A minibinder on the helices of a PspA/IM30 protein

The starting design is a 77-residue minibinder that lays its second and third helices against a helical, glutamate-rich surface of its target, a PspA/IM30 family protein from Chloroflexota. The structures and outcomes described here all come from prediction, and none has been measured in a lab.

Target sequence: MDLLKKIETLLNAAARSKLPRRERHTILDEEEEKILAEIRQALADVETQERILASRIKEEKTQAAAAAERGNLTDRQTHERRAFELERQLERESLQAINIEEKLAALEEKLALAKEAVEKEAHKATERQAEADKVLNQQPDPTPAASAPPAPPQPRKKDISARKSRLSG

Starting binder: MSERERKDEEFLKEMLPKLKEVKEEIKSGGSDAELLLRIRAILRRIRSADVSPKVKSKLISIAKALLIKVIKEMRRR

The two are predicted to dock like this:
Amino acid sequence: MDLLKKIETLLNAAARSKLPRRERHTILDEEEEKILAEIRQALADVETQERILASRIKEEKTQAAAAAERGNLTDRQTHERRAFELERQLERESLQAINIEEKLAALEEKLALAKEAVEKEAHKATERQAEADKVLNQQPDPTPAASAPPAPPQPRKKDISARKSRLSG
Amino acid sequence: MSERERKDEEFLKEMLPKLKEVKEEIKSGGSDAELLLRIRAILRRIRSADVSPKVKSKLISIAKALLIKVIKEMRRR
């Protein structure tokens, strides 16, 4: 319900941005990470309810058997009805948990793949920068222009801006 | 192989037999509530494992199919 909508929101966020322009390589922001933690906690809460319900079902069935051994049909029927109601509740909780867990697993797979892709692109960018720096440091400057300008190579016009951006790290 | 791939393979060897045992117990008419809790314990083990997300997703899909079978049996009663 509300949880499934939150999972879909996170799936859209993961698909929306493959290469963030920000300086950090994160797939989800802080608010989205908090939503993810909330979803994980909700799943844990449902699992706790499942354990409680299963224990109560077992106890009601034990009490029904004890009542049957005493010949107390009224008590037997009361405990059997309670166990049946608890089983229906367990079914509902379990269906909710299955849907949440499947969606959450799919989300976590997409996040892991997106993270791998971002890290791979960051590694390639680092390699390209290092290779460019090698070329800049190795290259002598004899560029045979068509006709030599009379001045030595001056960083002029756009070249002034390009020269600033060519700072070696 | 890589250490990650070795961990993945070892985890699959651990978990697939457990899922197979649950599957066989469903066929033999085991207790629905106890089977549900066993599948939940398996899912918790899978979530906490240090293995690749693809291995986790595969195992979760199998466990989900078994859980749905258990729930359907509970509904028929």

On the binder's second helix, Leu36 and Leu37 cover a patch formed by the target's Glu50, Arg51, Ala54 and Leu90, while Arg40 and Arg47 make salt bridges among the target's Glu47, Glu50 and Glu101. On the third helix, Lys64 pairs with the target's Glu102, and Leu67, Ile71, Met74 and Arg75 follow the target from Ile98 back to Glu91.

Each design below makes one substitution in the binder and is compared with the baseline, the most favorable design up to that point.

Q: The binder's Arg75, near the end of the third helix, rests against the target's Glu91. Is R75L a neutral change as far as binding goes?

A: No, it is predicted to be highly detrimental, and the baseline stands. The modelled complex is too uncertain to say what the leucine touches. Losing a positive charge beside a glutamate is a plausible cause.

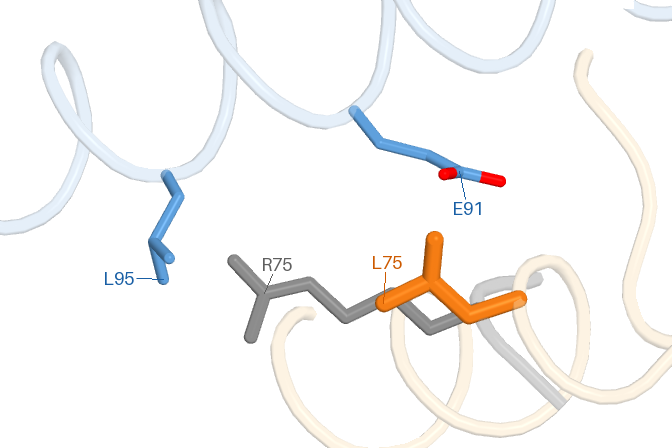
R75L beside the target's Glu91 and Leu95, with the old side chain in gray, the new one in orange and target residues in blue. Here and below, any dashes link polar atoms that lie close in one sampled model; the description keeps to bonds found in a majority of the models.

Q: Does R75V, which replaces that same arginine next to the target's Glu91, make the binder stick better?

A: No, predicted binding is worse, so Arg75 stays. Again there is no reliable placement to inspect. Valine and leucine are both shorter than arginine and uncharged, which suggests that this position benefits from reach, charge or both.

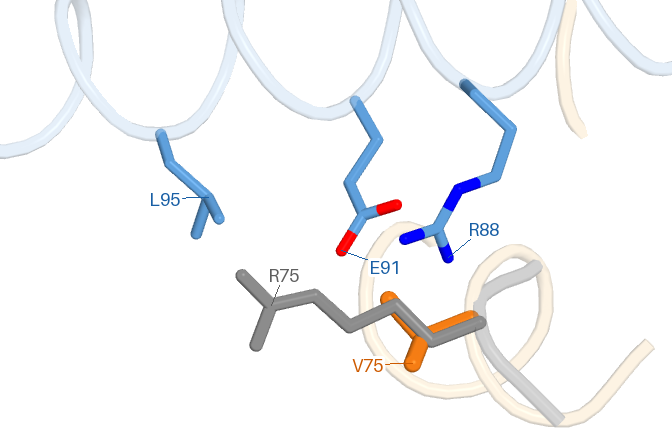
R75V with the target's Arg88, Glu91 and Leu95.

Q: In the middle of the third helix, the binder's Leu67 touches the target's Ile98. Does L67F sacrifice binding strength?

A: No, predicted strength improves, and this design becomes the baseline. Phe67 keeps the Ile98 contact and extends to the target's Ser94 and Leu95. Nearby, the binder's Leu43 now meets Ile98 and its Lys64 hydrogen bonds to the target's Asn99, although its Ile71 gives up Ser94. The broad ring probably covers this largely nonpolar patch more fully than leucine can.

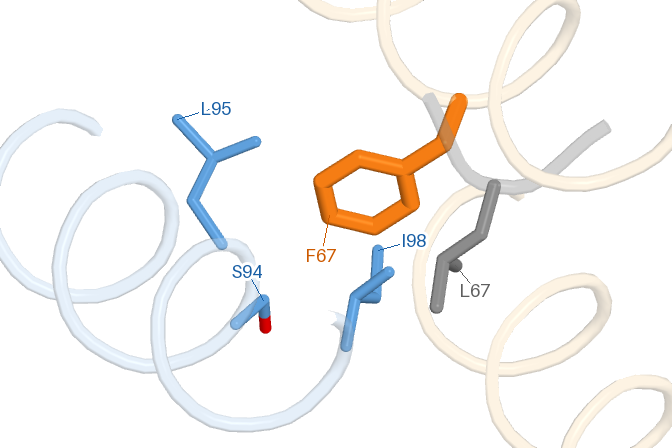
L67F with the target's Ser94, Leu95 and Ile98.

Q: The binder's Phe67 now spans the target's Ser94, Leu95 and Ile98. Would the F67Y variant be a stronger or a weaker candidate?

A: Neither, as the two look equivalent in the prediction, and the baseline keeps phenylalanine. Tyrosine stays against Ser94 and Ile98 and hydrogen bonds to the target's Glu50 and Ser94, but it loses Leu95. The new bonds may simply offset the lost packing and the cost of taking a hydroxyl out of water.

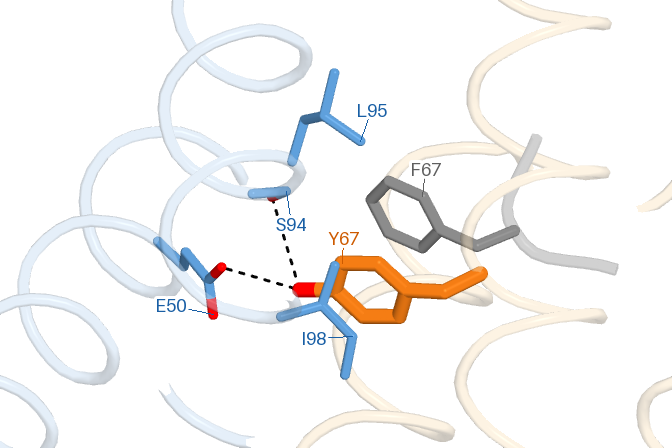
F67Y with the target's Glu50, Ser94, Leu95 and Ile98.

Q: The binder's Arg40, on the second helix, lies along the target's Glu50, Ser94, Ala97 and Ile98 and forms salt bridges with Glu50 and Glu101. Does R40P improve or worsen binding?

A: It worsens predicted binding and is set aside. Proline only grazes Glu50, and the binder's Leu37 loses its own contact with that residue. The vanished salt bridges and packing are the likely cause, and proline, with no backbone hydrogen to donate, may also strain the helix.

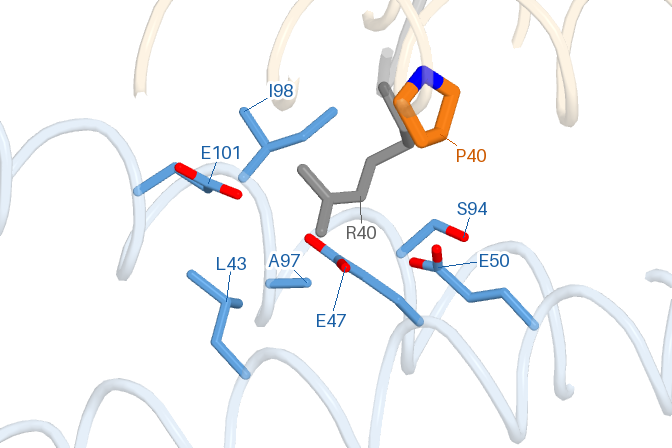
R40P with target residues including Glu50, Ser94, Ile98 and Glu101.

Q: Is R40Y, which puts an aromatic ring in place of the arginine bridging the target's Glu50 and Glu101, a neutral change?

A: No, it is computed to be detrimental, and Arg40 remains. Tyrosine leans on the target's Glu47 and Glu50 but makes no salt bridges and misses Ser94, Ala97 and Ile98. The binder's Phe67 also leaves the target's Leu95, which the binder's Ile68 picks up. Bulk apparently cannot substitute for a flexible chain with a positive tip.

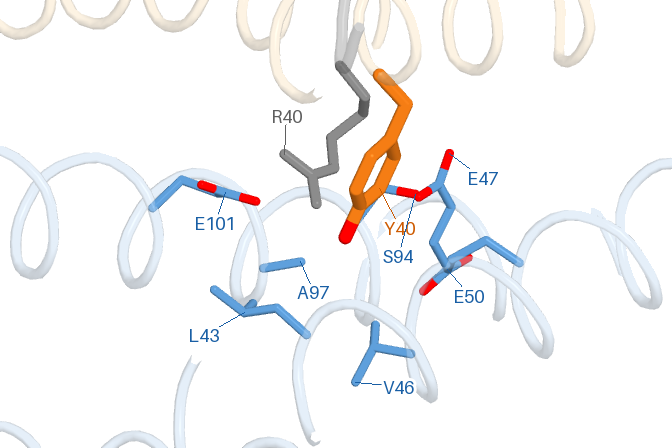
R40Y with target residues including Glu47, Glu50 and Glu101.

Q: One helical turn along, the binder's Arg44 lies against the target's Glu47 and forms a salt bridge with it. Does R44D help the binder hold on?

A: No, binding is expected to weaken, so the baseline is unchanged. Aspartate puts a negative charge close to the target's Glu47 and Glu101. An attraction has become a repulsion, which probably contributes to the decline.

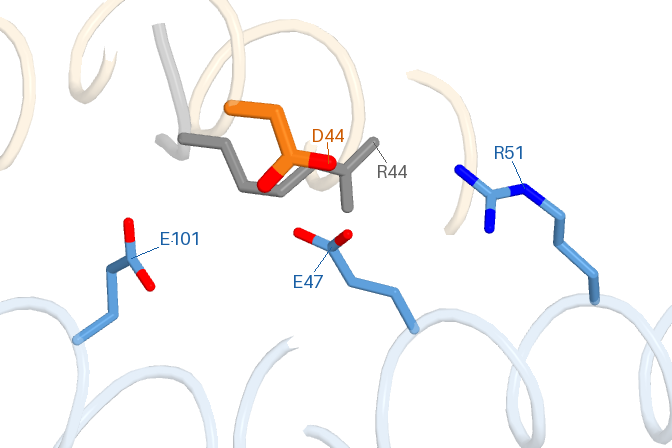
R44D with the target's Glu47, Arg51 and Glu101.

Q: The binder's Pro53, at the start of the third helix, touches the target's Glu109. Does P53F cost any binding strength?

A: No, modelled strength rises, and P53F joins L67F in the baseline. The ring keeps Glu109 and adds the target's Ala105 and Ala106. Alanines leave room for a large nonpolar neighbor, so extra coverage at this edge is a reasonable explanation. The gain comes even though the binder's Arg47 loses its salt bridge to the target's Glu101.

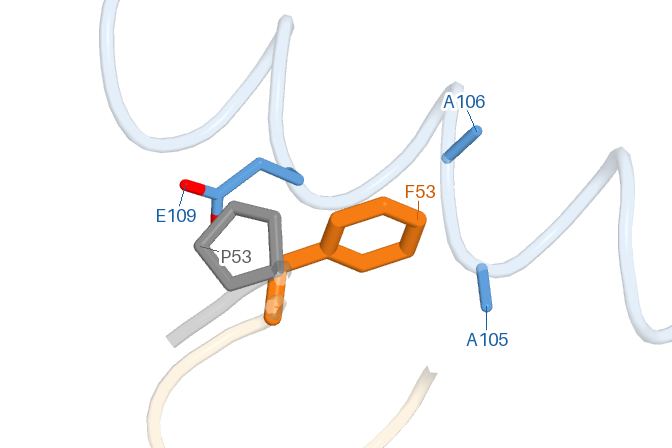
P53F with the target's Ala105, Ala106 and Glu109.

Q: On the second helix, the binder's Leu43 sits against the target's Ile98. Would L43Q make a stronger or a weaker candidate?

A: A weaker one, according to the prediction, so leucine is retained. Glutamine touches the target's Ile98 and Glu101, and the binder's Arg40 and Arg47 both gain salt bridges. However, Arg40 slips off Ile98. A polar amide is probably a poor partner for isoleucine, and the added charge pairs do not appear to compensate.

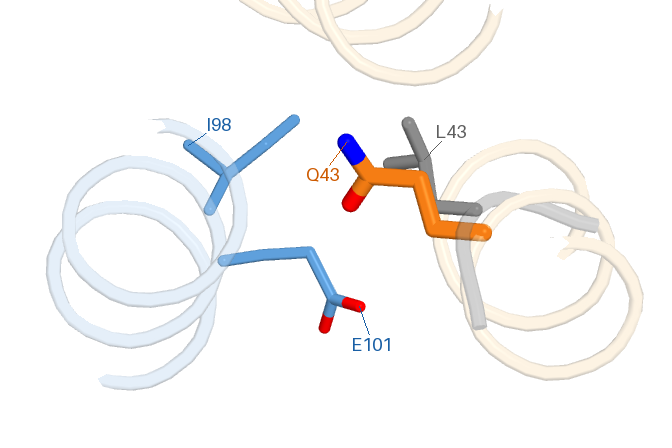
L43Q with the target's Ile98 and Glu101.

Q: In this baseline the binder's Arg40 still pairs with the target's Glu50 and Glu101 and touches Ser94 and Ile98. Can you tell me whether R40E improves or worsens binding?

A: It sharply worsens predicted binding and is not kept. The new glutamate faces the like charge of Glu50, and the arginine's salt bridges and packing are gone. Proline, tyrosine and glutamate all forfeit those bridges, and glutamate presumably adds repulsion on top.

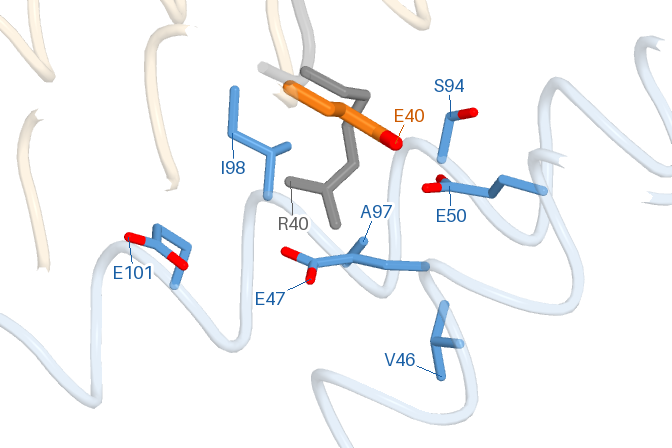
R40E with target residues including Glu47, Glu50, Ile98 and Glu101.

Q: The binder's Arg44 pairs with the target's Glu47 but also sits near the positive charge of the target's Arg51. Is R44H neutral for binding?

A: No, the prediction shows a large loss, and the baseline holds. Histidine, shorter and mostly uncharged, hardly reaches Glu47. The binder's Arg40 also shifts toward Glu47 and stops packing against the target's Glu50, Ser94 and Ile98. Any relief from repulsion by Arg51 seems to be outweighed by these losses.

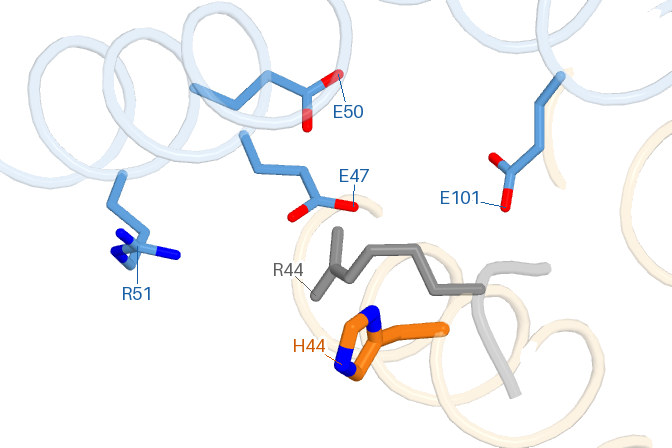
R44H with the target's Glu47, Glu50, Arg51 and Glu101.

Q: Does the binder stick better with R44Q, an amide in place of the arginine paired with the target's Glu47?

A: No, predicted binding is much worse, and Arg44 stays. Glutamine touches Glu47 and hydrogen bonds to it, yet the binder's Arg40 loses the same packing as it does with histidine. All three replacements remove the salt bridge, the likeliest shared cause, and Arg44 may also help position Arg40. Charge alone does not explain why the neutral residues lose more than aspartate, which was tested on an earlier baseline.

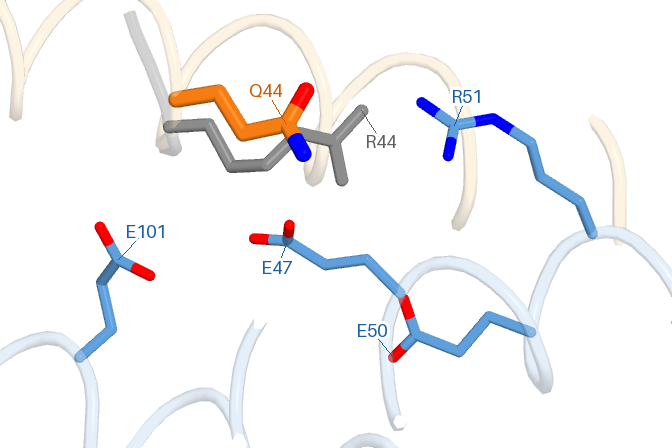
R44Q with the target's Glu47, Glu50, Arg51 and Glu101.

Q: Further along the second helix, the binder's Arg47 touches the target's Glu101 and Leu104, pairs with its Glu108, and lies close to the binder's own Arg40. Does R47H give up binding strength?

A: No, computed strength improves, and R47H enters the baseline. Histidine settles against the target's Glu101, Glu102 and Ala105, while the binder's Arg40 gains a salt bridge with the target's Glu47 and a contact with Ala97. Removing a neighboring positive charge may let Arg40 sit more comfortably. The binder's Phe53 loses its contacts with the target's Ala105, Ala106 and Glu109, so its present contribution is unclear.

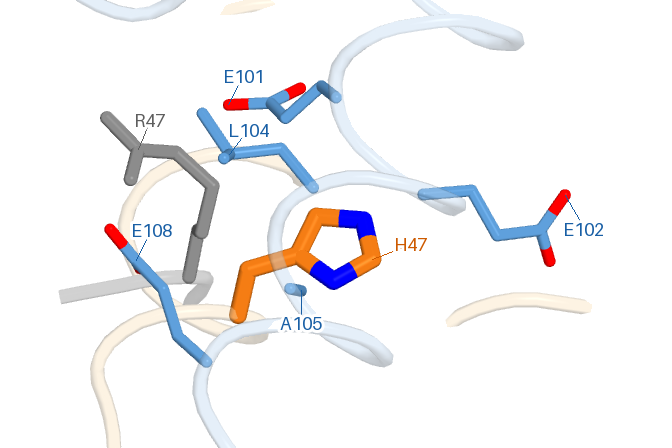
R47H with the target's Glu101, Glu102, Leu104, Ala105 and Glu108.

Q: With His47 in place, the binder's Leu43 still rests on the target's Ile98. Is L43Q a stronger or a weaker candidate in this setting?

A: It is again predicted to be weaker, and Leu43 is kept. Glutamine maintains the Ile98 contact, and the binder's Phe53 returns to the target's Ala106 and Glu109, but the binder's Arg40 loses the target's Ala97. The same result on two baselines supports the idea that this spot prefers a nonpolar side chain.

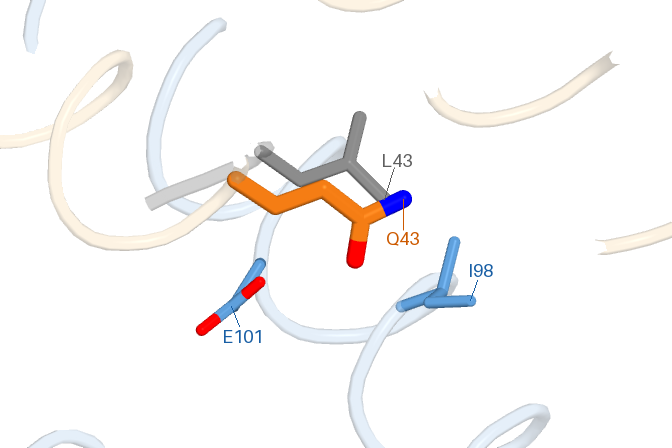
L43Q on the His47 baseline, with the target's Ile98 and Glu101.

Q: Near the start of the second helix, the binder's Glu34 just brushes the target's Ala54. Does E34D improve or worsen binding?

A: Neither, since it looks neutral in the prediction, and the baseline keeps glutamate. Aspartate forms a salt bridge with the target's Lys58. At the rim of the interface, where water competes for both charges, such a pair may be worth little.

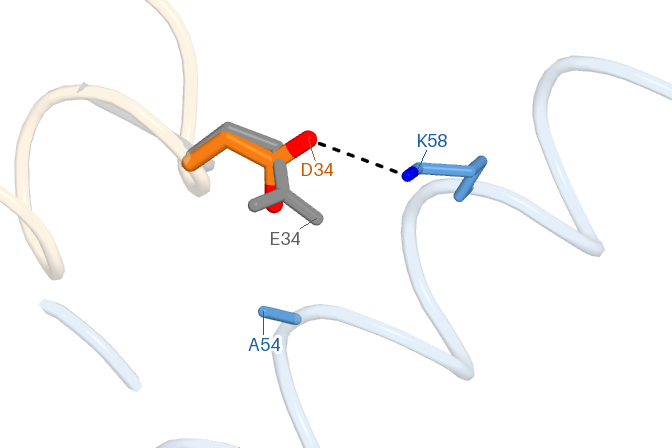
E34D with the target's Ala54 and Lys58.

The best design overall carries L67F, P53F and R47H. It is predicted to bind far better than the starting design, and its interface is modelled with confidence.

Final binder: MSERERKDEEFLKEMLPKLKEVKEEIKSGGSDAELLLRIRAILRRIHSADVSFKVKSKLISIAKALFIKVIKEMRRR

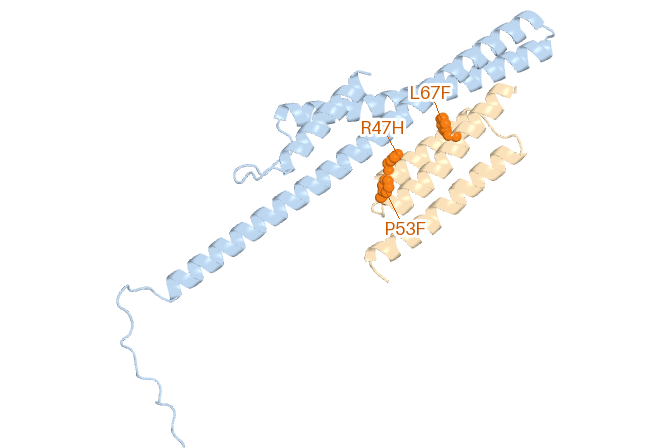
The final complex, with the target in pale blue, the binder in pale orange and the side chains that differ from the start as orange spheres.

For this target, the predictions favor positive charge placed among its glutamates, alongside close nonpolar packing. The binder's Arg40 is central, bridging the target's Glu47, Glu50 and Glu101 while lying along Ser94, Ala97 and Ile98. Arginine is also preferred at binder position 44, beside the target's Glu47, and at 75, which ends up paired with the target's Glu91. The binder's Lys64 pairs with the target's Glu102, though it is never varied. At binder position 47, histidine does better than another arginine.

The target's Leu95 and Ile98 patch favors an aromatic ring at binder position 67, either phenylalanine or tyrosine, with leucine at 43 against Ile98. Phenylalanine at binder position 53 helps when introduced, though its contacts do not persist. The predictions argue against acidic or neutral replacements at binder positions 40 and 44, glutamine at 43, and leucine or valine at 75. They also suggest that an extra hydrogen bond or salt bridge offers little when it sits at the rim or comes at the expense of packing.